# Fitting a nanobody to the protease inhibitor Inh

How does a protein loop grip a surface that mixes aromatic rings with acidic groups? Rings offer greasy faces to pack against, while carboxylates give up their water only at a cost, unless a polar partner replaces it. That is the problem posed by this site on the protease inhibitor Inh from Rhodobacterales, and our binder is a nanobody. All structures here are computed, and every effect on binding is a prediction rather than a measurement.

The target, possibly one domain of the protein: MMRCLVACLICAATPLWAEEPLDGAAFEARVTGKTLTFQVQGQSYGAEQYLPGRRVIWAFDGGPCHAGHWFEPDPGRICFRYDHDPGDLQCWAFFDDGGQLRARFEGALPQDDLIEARRSPVPLACPGPDVGV

The starting nanobody: QVQLQESGGGLVQAGGSLRLSCAASGSISLLIRMGWYRQAPGKEREQVAGITLSGETEYADSVKGRFTISRDNDTVYLQMNSLKPEDTAVYYCAARQAFGSRGSDKYDYWGQGTQVTVSS

Co-folded model of the target and the binder:
Amino acid sequence: MMRCLVACLICAATPLWAEEPLDGAAFEARVTGKTLTFQVQGQSYGAEQYLPGRRVIWAFDGGPCHAGHWFEPDPGRICFRYDHDPGDLQCWAFFDDGGQLRARFEGALPQDDLIEARRSPVPLACPGPDVGV
Amino acid sequence: QVQLQESGGGLVQAGGSLRLSCAASGSISLLIRMGWYRQAPGKEREQVAGITLSGETEYADSVKGRFTISRDNDTVYLQMNSLKPEDTAVYYCAARQAFGSRGSDKYDYWGQGTQVTVSS
Repeated sequence: MMRCLVACLICAATPLWAEEPLDGAAFEARVTGKTLTFQVQGQSYGAEQYLPGRRVIWAFDGGPCHAGHWFEPDPGRICFRYDHDPGDLQCWAFFDDGGQLRARFEGALPQDDLIEARRSPVPLACPGPDVGV
Repeated sequence: QVQLQESGGGLVQAGGSLRLSCAASGSISLLIRMGWYRQAPGKEREQVAGITLSGETEYADSVKGRFTISRDNDTVYLQMNSLKPEDTAVYYCAARQAFGSRGSDKYDYWGQGTQVTVSS
């Protein structure tokens, strides 16, 4: 009686838990109706209000508001175009980092990531003539 | 509020070399592109070289193979070799910040410029 124990080491393919960027649908669901503030390297950078229809309003701290929109030209690539500078396209990858958004500018290093610091339903306060809050 | 400070300009004989430096200060996060422009008297400002955060470079055809742009964080350099009298100009450092407000050019911030003079 020979016991052939073929120990098949099943190399179970370890599931790839490498963080994938949010696709456009997941990003939209996460941000629409909210105003997010962002930091880089622990310093306040700016805020963006996300409106229905993939519309946005951006401001640096204390700066003017700039309206625009976002779209997803490729899965996980979230691109912004602002009305004041329509020739400029800025593309980001967004990651869910423990319940906070982390945004990486296309081609940038991780140390330059924007980190969500606050999320609020309150509209962005815009200086100037009564154009909104 | 980014300030750009150029250095390294001067007078050099044709065939010589210079290295320009530009340091950014102020609110300097996410300078997603930095570059060099030049303007000779009576001519339009022209792009010389540009570099991104990831290190991708671009050059004007007139300087390819002679000039090298490089970047260390928010300091950008222009190594200029085999200089010609035609390279005589004021050289300006420029930077693009993510979400920055853009005028008529690719860049949001400009230095005051540094003179490069190449003598025969």

Residues are numbered sequentially along each chain, without an antibody numbering scheme. Mutations are always in the binder, and each mutant is compared with the parent, the best design so far.

## S54N

Is S54N bad news for binding?

Result: Yes, the prediction is worse. In the parent, S54 of CDR2 only grazes target G107, yet with asparagine there the binder finds no reliable pose. The larger amide may fit poorly beside this target loop, but so faint a contact does not explain the loss. S54 stays.

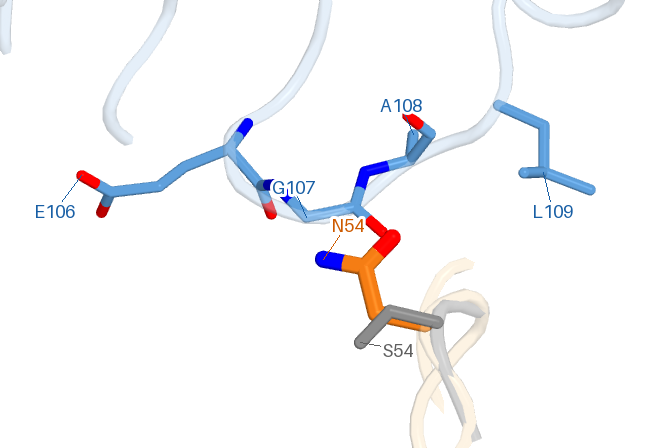
S54N laid onto the parent's pose near target E106, G107 and A108, with the old side chain gray, the new one orange and target residues blue. The close-ups each come from a single predicted structure, whose polar contacts are dashed; the discussion ignores those that don't recur across predictions.

## Q97G + A98T

Is Q97G + A98T an improvement over the parent?

Result: No, it is predicted to be a large step backward. In CDR3, Q97 only brushes target Y45, F60 and Q90, but A98 rests on target W92 and hydrogen-bonds through its backbone to Y45. The mutant has no dependable placement. Branched threonine may crowd the rings, or glycine may loosen the loop; neither is kept.

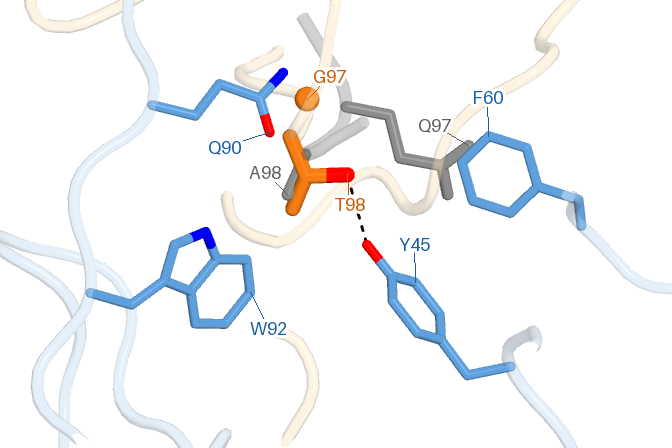
Q97G + A98T with target Y45, F60, Q90 and W92.

## L30V + F99D

Does L30V + F99D make the binder stickier?

Result: No, it is predicted to be far less sticky. L30 in CDR1 lies against target Y45, W92, D112 and L114, while F99 in CDR3 nestles among target W58, F60, Y82 and W92. The mutant cannot be placed with confidence and is dropped. Valine has less reach, and aspartate would bury a charge among rings, so either could be responsible.

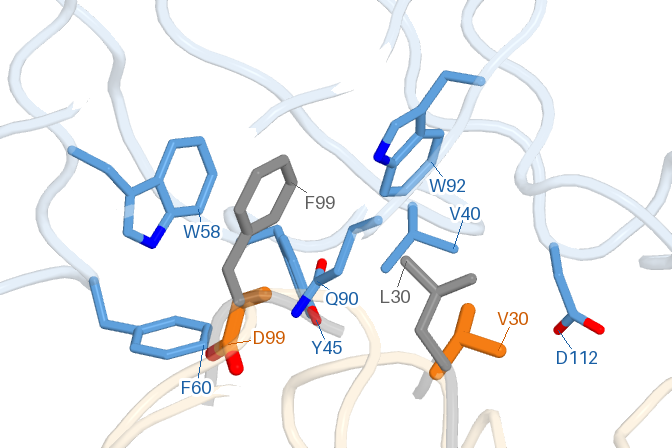
L30V + F99D laid onto the parent's pose, with target Y45, W58, F60 and W92.

## F99L

Does F99L impair binding?

Result: No, predicted binding is left about the same. Leucine loses target F60 but still packs against W58, Y82 and W92. Its backbone keeps the hydrogen bond to target Q90 and adds one to W58. An aromatic ring appears dispensable here, but with no gain the parent stands.

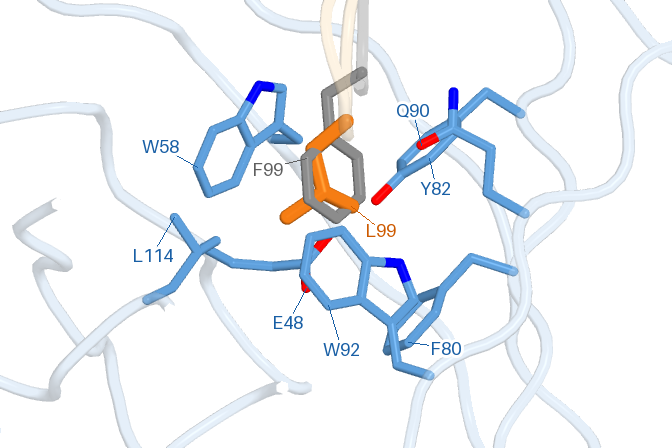
F99L with target W58, Y82, Q90 and W92.

## L30R + R96V

Is L30R + R96V bad news for binding?

Result: Yes, very bad news in the prediction. The mutations put a charge into L30's largely hydrophobic seat and remove the salt bridges from CDR3's R96 to target D85 and D88. No convincing pose remains. Both changes look costly, though their shares cannot be separated, and both are discarded.

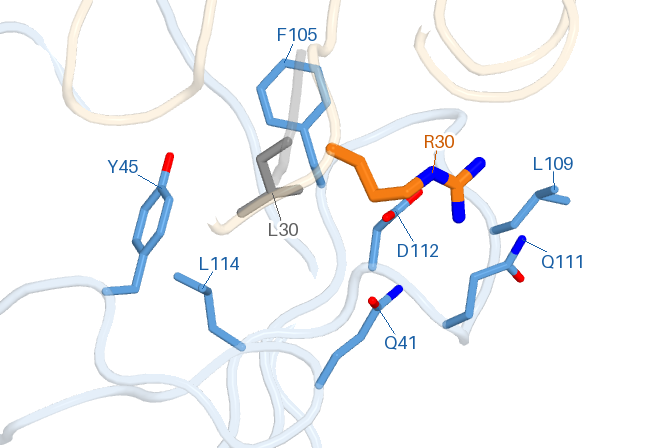
L30R laid onto the parent's pose, with target Y45, F105, D112 and L114.

## L30P + I32R

Does L30P + I32R improve on the parent?

Result: No, the prediction falls a long way back. In the parent, CDR1 sets L30 against target Y45 and W92, and I32 against target F105. Proline may distort this loop, and arginine is probably a poor substitute on a phenyl ring. The mutant has no trustworthy pose and is set aside.

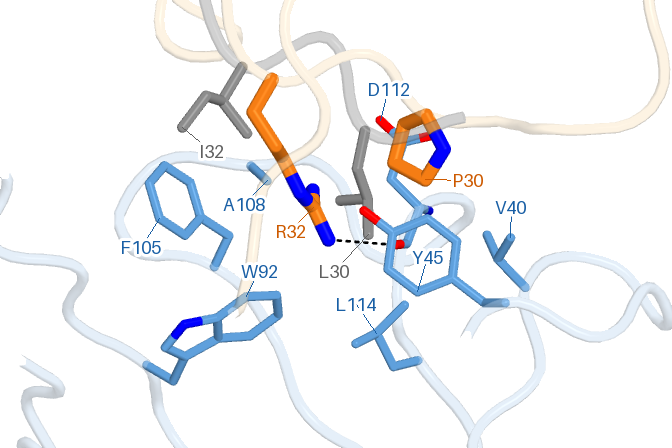
L30P + I32R with target Y45, W92 and F105.

## Q97P + F99G + R102Y

Does Q97P + F99G + R102Y make the binder stickier?

Result: Yes, it is predicted to be stickier. P97 packs against target F60, which glutamine only brushed. G99 gives up the aromatic packing but retains the backbone hydrogen bond to target Q90. Y102 meets target P64, where arginine had no lasting contact, and binder S101 gains a backbone hydrogen bond to target H66.

Proline's rigidity and glycine's freedom may together reshape CDR3 to suit the surface, although no single mutation can take the credit. This mutant becomes the parent.

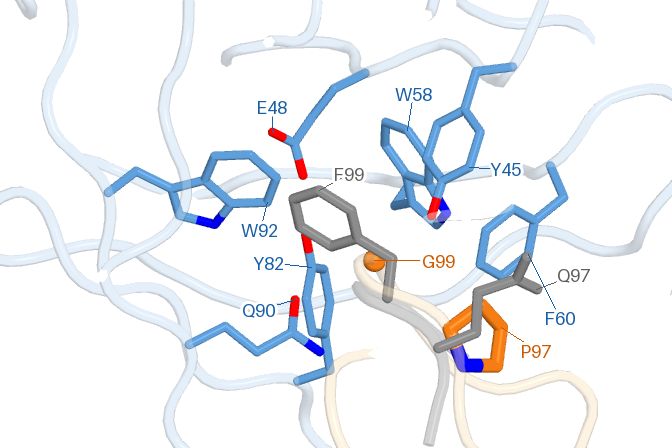
Q97P and F99G with target W58, F60, Q90 and W92.

## R96V + D105G

Does R96V + D105G impair binding?

Result: Yes, predicted binding is severely impaired. Valine cannot replace R96's salt bridges to target D85 and D88, and binder Y102 also leaves target P64. Binder position 105, in CDR3, makes no sustained contact either way. The lost charge pairing is the likelier cause, though glycine could also unsettle the loop. The parent is retained.

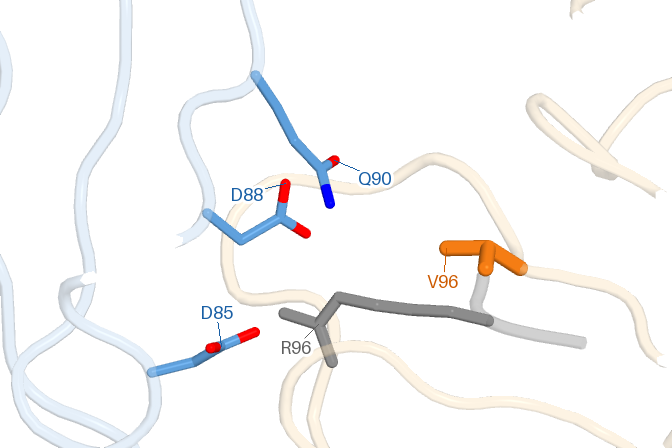
R96V with target D85, D88 and Q90.

## L53I

Is L53I bad news for binding?

Result: No, it is predicted to be good news. Both side chains at this CDR2 position pack against target F105 and A108. With isoleucine, binder L30 gains packing on target Y45 and binder S54 on target G107. Moving the branch nearer the backbone may seat the neighboring loops more snugly. I53 is carried forward.

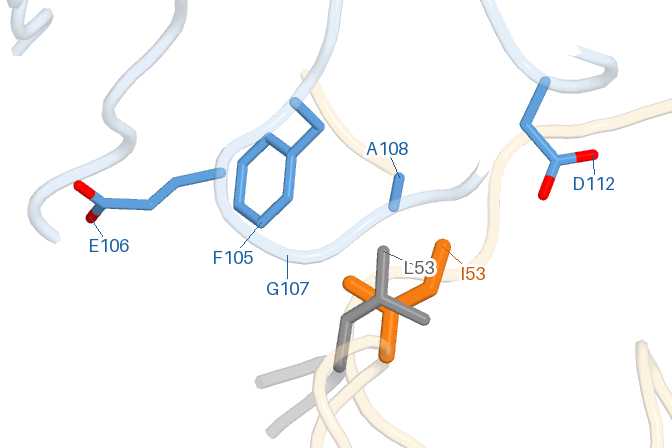
L53I with target F105, G107 and A108.

## S101G + S104V

Is S101G + S104V an improvement over the parent?

Result: Yes, a predicted improvement. In CDR3, S101 hydrogen-bonds to target H66 and H84, whereas glycine only skims H84. S104's faint touch on target D85 also disappears with valine.

The gains lie elsewhere: the backbones of binder G99 and G100 now hydrogen-bond to target W58 and H84 respectively, and binder I28 packs against target Q41, although S54 loses its packing on G107. A more flexible turn may let the main chain reach these partners. Both mutations enter the parent, their separate effects unknown.

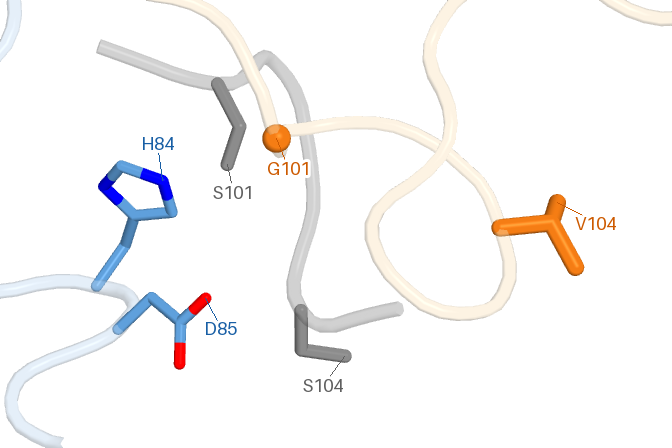
S101G + S104V with target H84 and D85.

## S29A + K106Q

Does S29A + K106Q make the binder stickier?

Result: No, less sticky according to the prediction. CDR1's S29 lightly touches target V40 and Y45, and alanine keeps only the touch on Y45. CDR3's K106 forms a salt bridge with target D85, which neutral glutamine merely grazes. Backbone hydrogen bonds from binder I28, G99 and G100 to target Q43, W58 and H84 vanish too. The missing charge is the more obvious suspect, and neither mutation is kept.

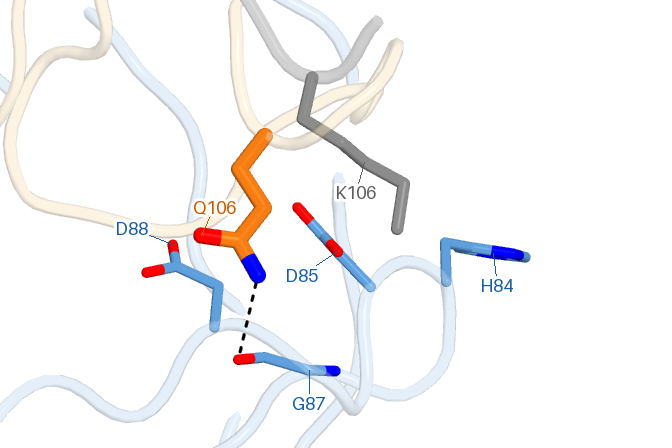
K106Q with target H84, D85 and D88.

## T52S + G99F + Y102R

Does T52S + G99F + Y102R impair binding?

Result: Yes, binding is predicted to suffer. Position 52 in CDR2 makes no steady contact as either residue. F99 regains packing on target W58, Y82 and W92 but lacks glycine's backbone hydrogen bond to W58. R102, like the parent's tyrosine, lies against target H66 and H84, and it adds a hydrogen bond to H66.

Binder I53 and S54 gain packing as well, so the contacts do not readily explain the decline. More contact need not mean a better fit, and the parent stays.

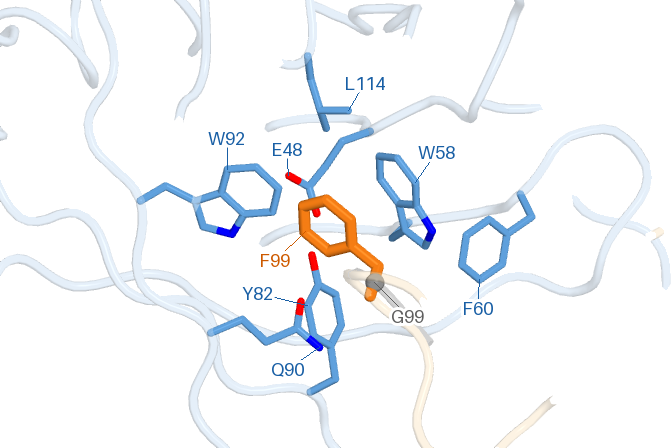
G99F with target W58, Y82, Q90 and W92.

## L30F + S54R

Is L30F + S54R bad news for binding?

Result: Yes, the prediction is far worse. F30 keeps leucine's partners, target Y45, W92 and D112, and also reaches V40, F105 and L114. R54 forms a salt bridge with target E106 but comes close to the like charge of target R77.

The binder shifts, gaining contacts such as a salt bridge from its R33 to target D85, while I28 loses target Q43 and I53 loses target A108. Extra bulk or repulsion may push it off its better seat. The mutant is rejected.

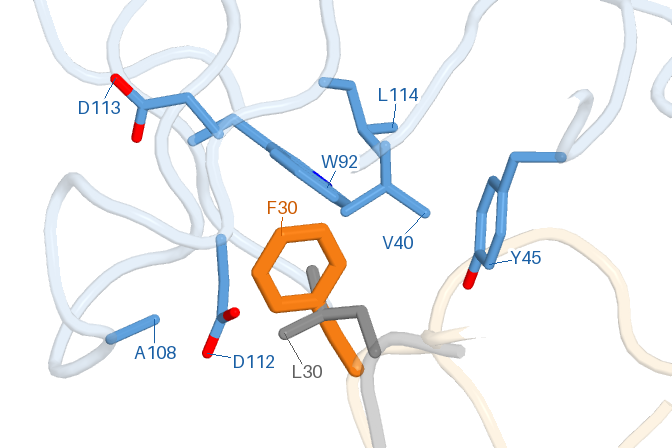
L30F with target V40, Y45, W92 and L114.

## Y102H

Is Y102H an improvement over the parent?

Result: No, it is a predicted step backward. Tyrosine spans target H66 and H84, while histidine packs only against H66. Backbone hydrogen bonds from binder G100 to target H84 and from binder I28 to target Q43 are also lost. The larger ring may help hold CDR3 in place, and Y102 remains.

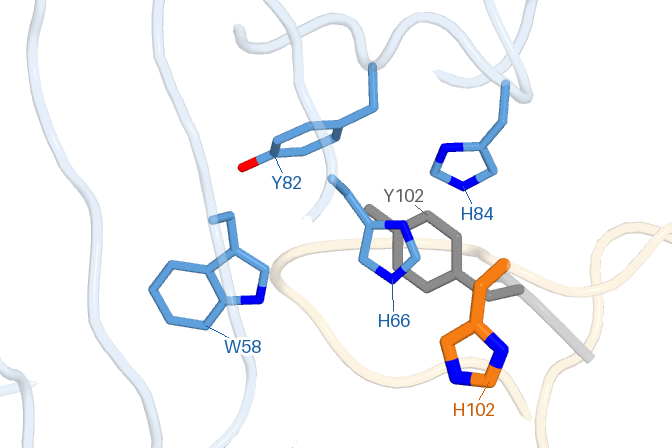
Y102H with target H66 and H84.

## A98E

Does A98E make the binder stickier?

Result: No, it is predicted to be much less sticky. A98 presses its methyl group against target W92 while its backbone bonds to target Y45, and with glutamate no credible pose emerges. This spot probably cannot accommodate a larger, more polar side chain, which also fits the earlier mutant containing A98T. Alanine stays.

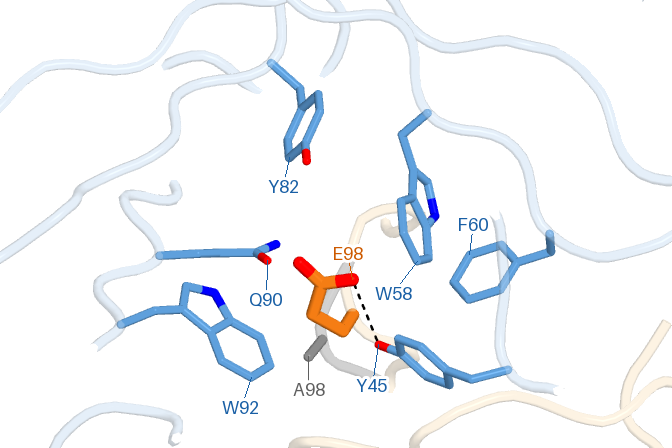
A98E with target Y45, F60 and W92.

## What this target wants

The best design carries L53I + Q97P + F99G + S101G + R102Y + S104V. It is predicted to bind far better than the starting nanobody, with a confidently modelled interface.

Its sequence: QVQLQESGGGLVQAGGSLRLSCAASGSISLLIRMGWYRQAPGKEREQVAGITISGETEYADSVKGRFTISRDNDTVYLQMNSLKPEDTAVYYCAARPAGGGYGVDKYDYWGQGTQVTVSS

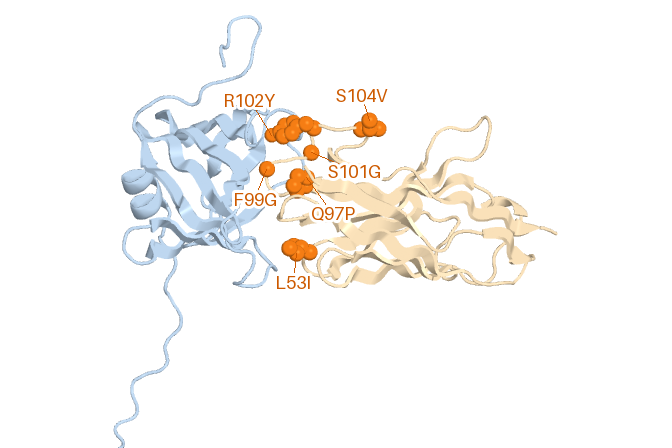
The whole final complex, with the target pale blue, the binder pale orange and the side chains that differ from the start as orange spheres.

The predictions favor medium-sized aliphatic side chains in CDR1 and CDR2: I28 against target V40, Q41 and Q43; L30 against Y45, W92 and D112; I32 against Q90 and F105; and I53 against F105 and A108.

In CDR3 they favor a compact stretch, with P97 on target F60, A98 on W92, and glycines at 99 to 101. Here the main chain supplies the hydrogen bonds, to target Y45, W58, Q90 and H84. Binder Y102 covers target H66 and H84, while the positive charges of R96 and K106 meet the acidic loop bearing D85 and D88.

The predictions argue against enlarging binder A98 or S54, or shrinking Y102 to histidine. They also discourage replacing L30, removing either positive charge, and placing charges against the target's aromatic cluster, although that evidence comes mostly from combined mutations.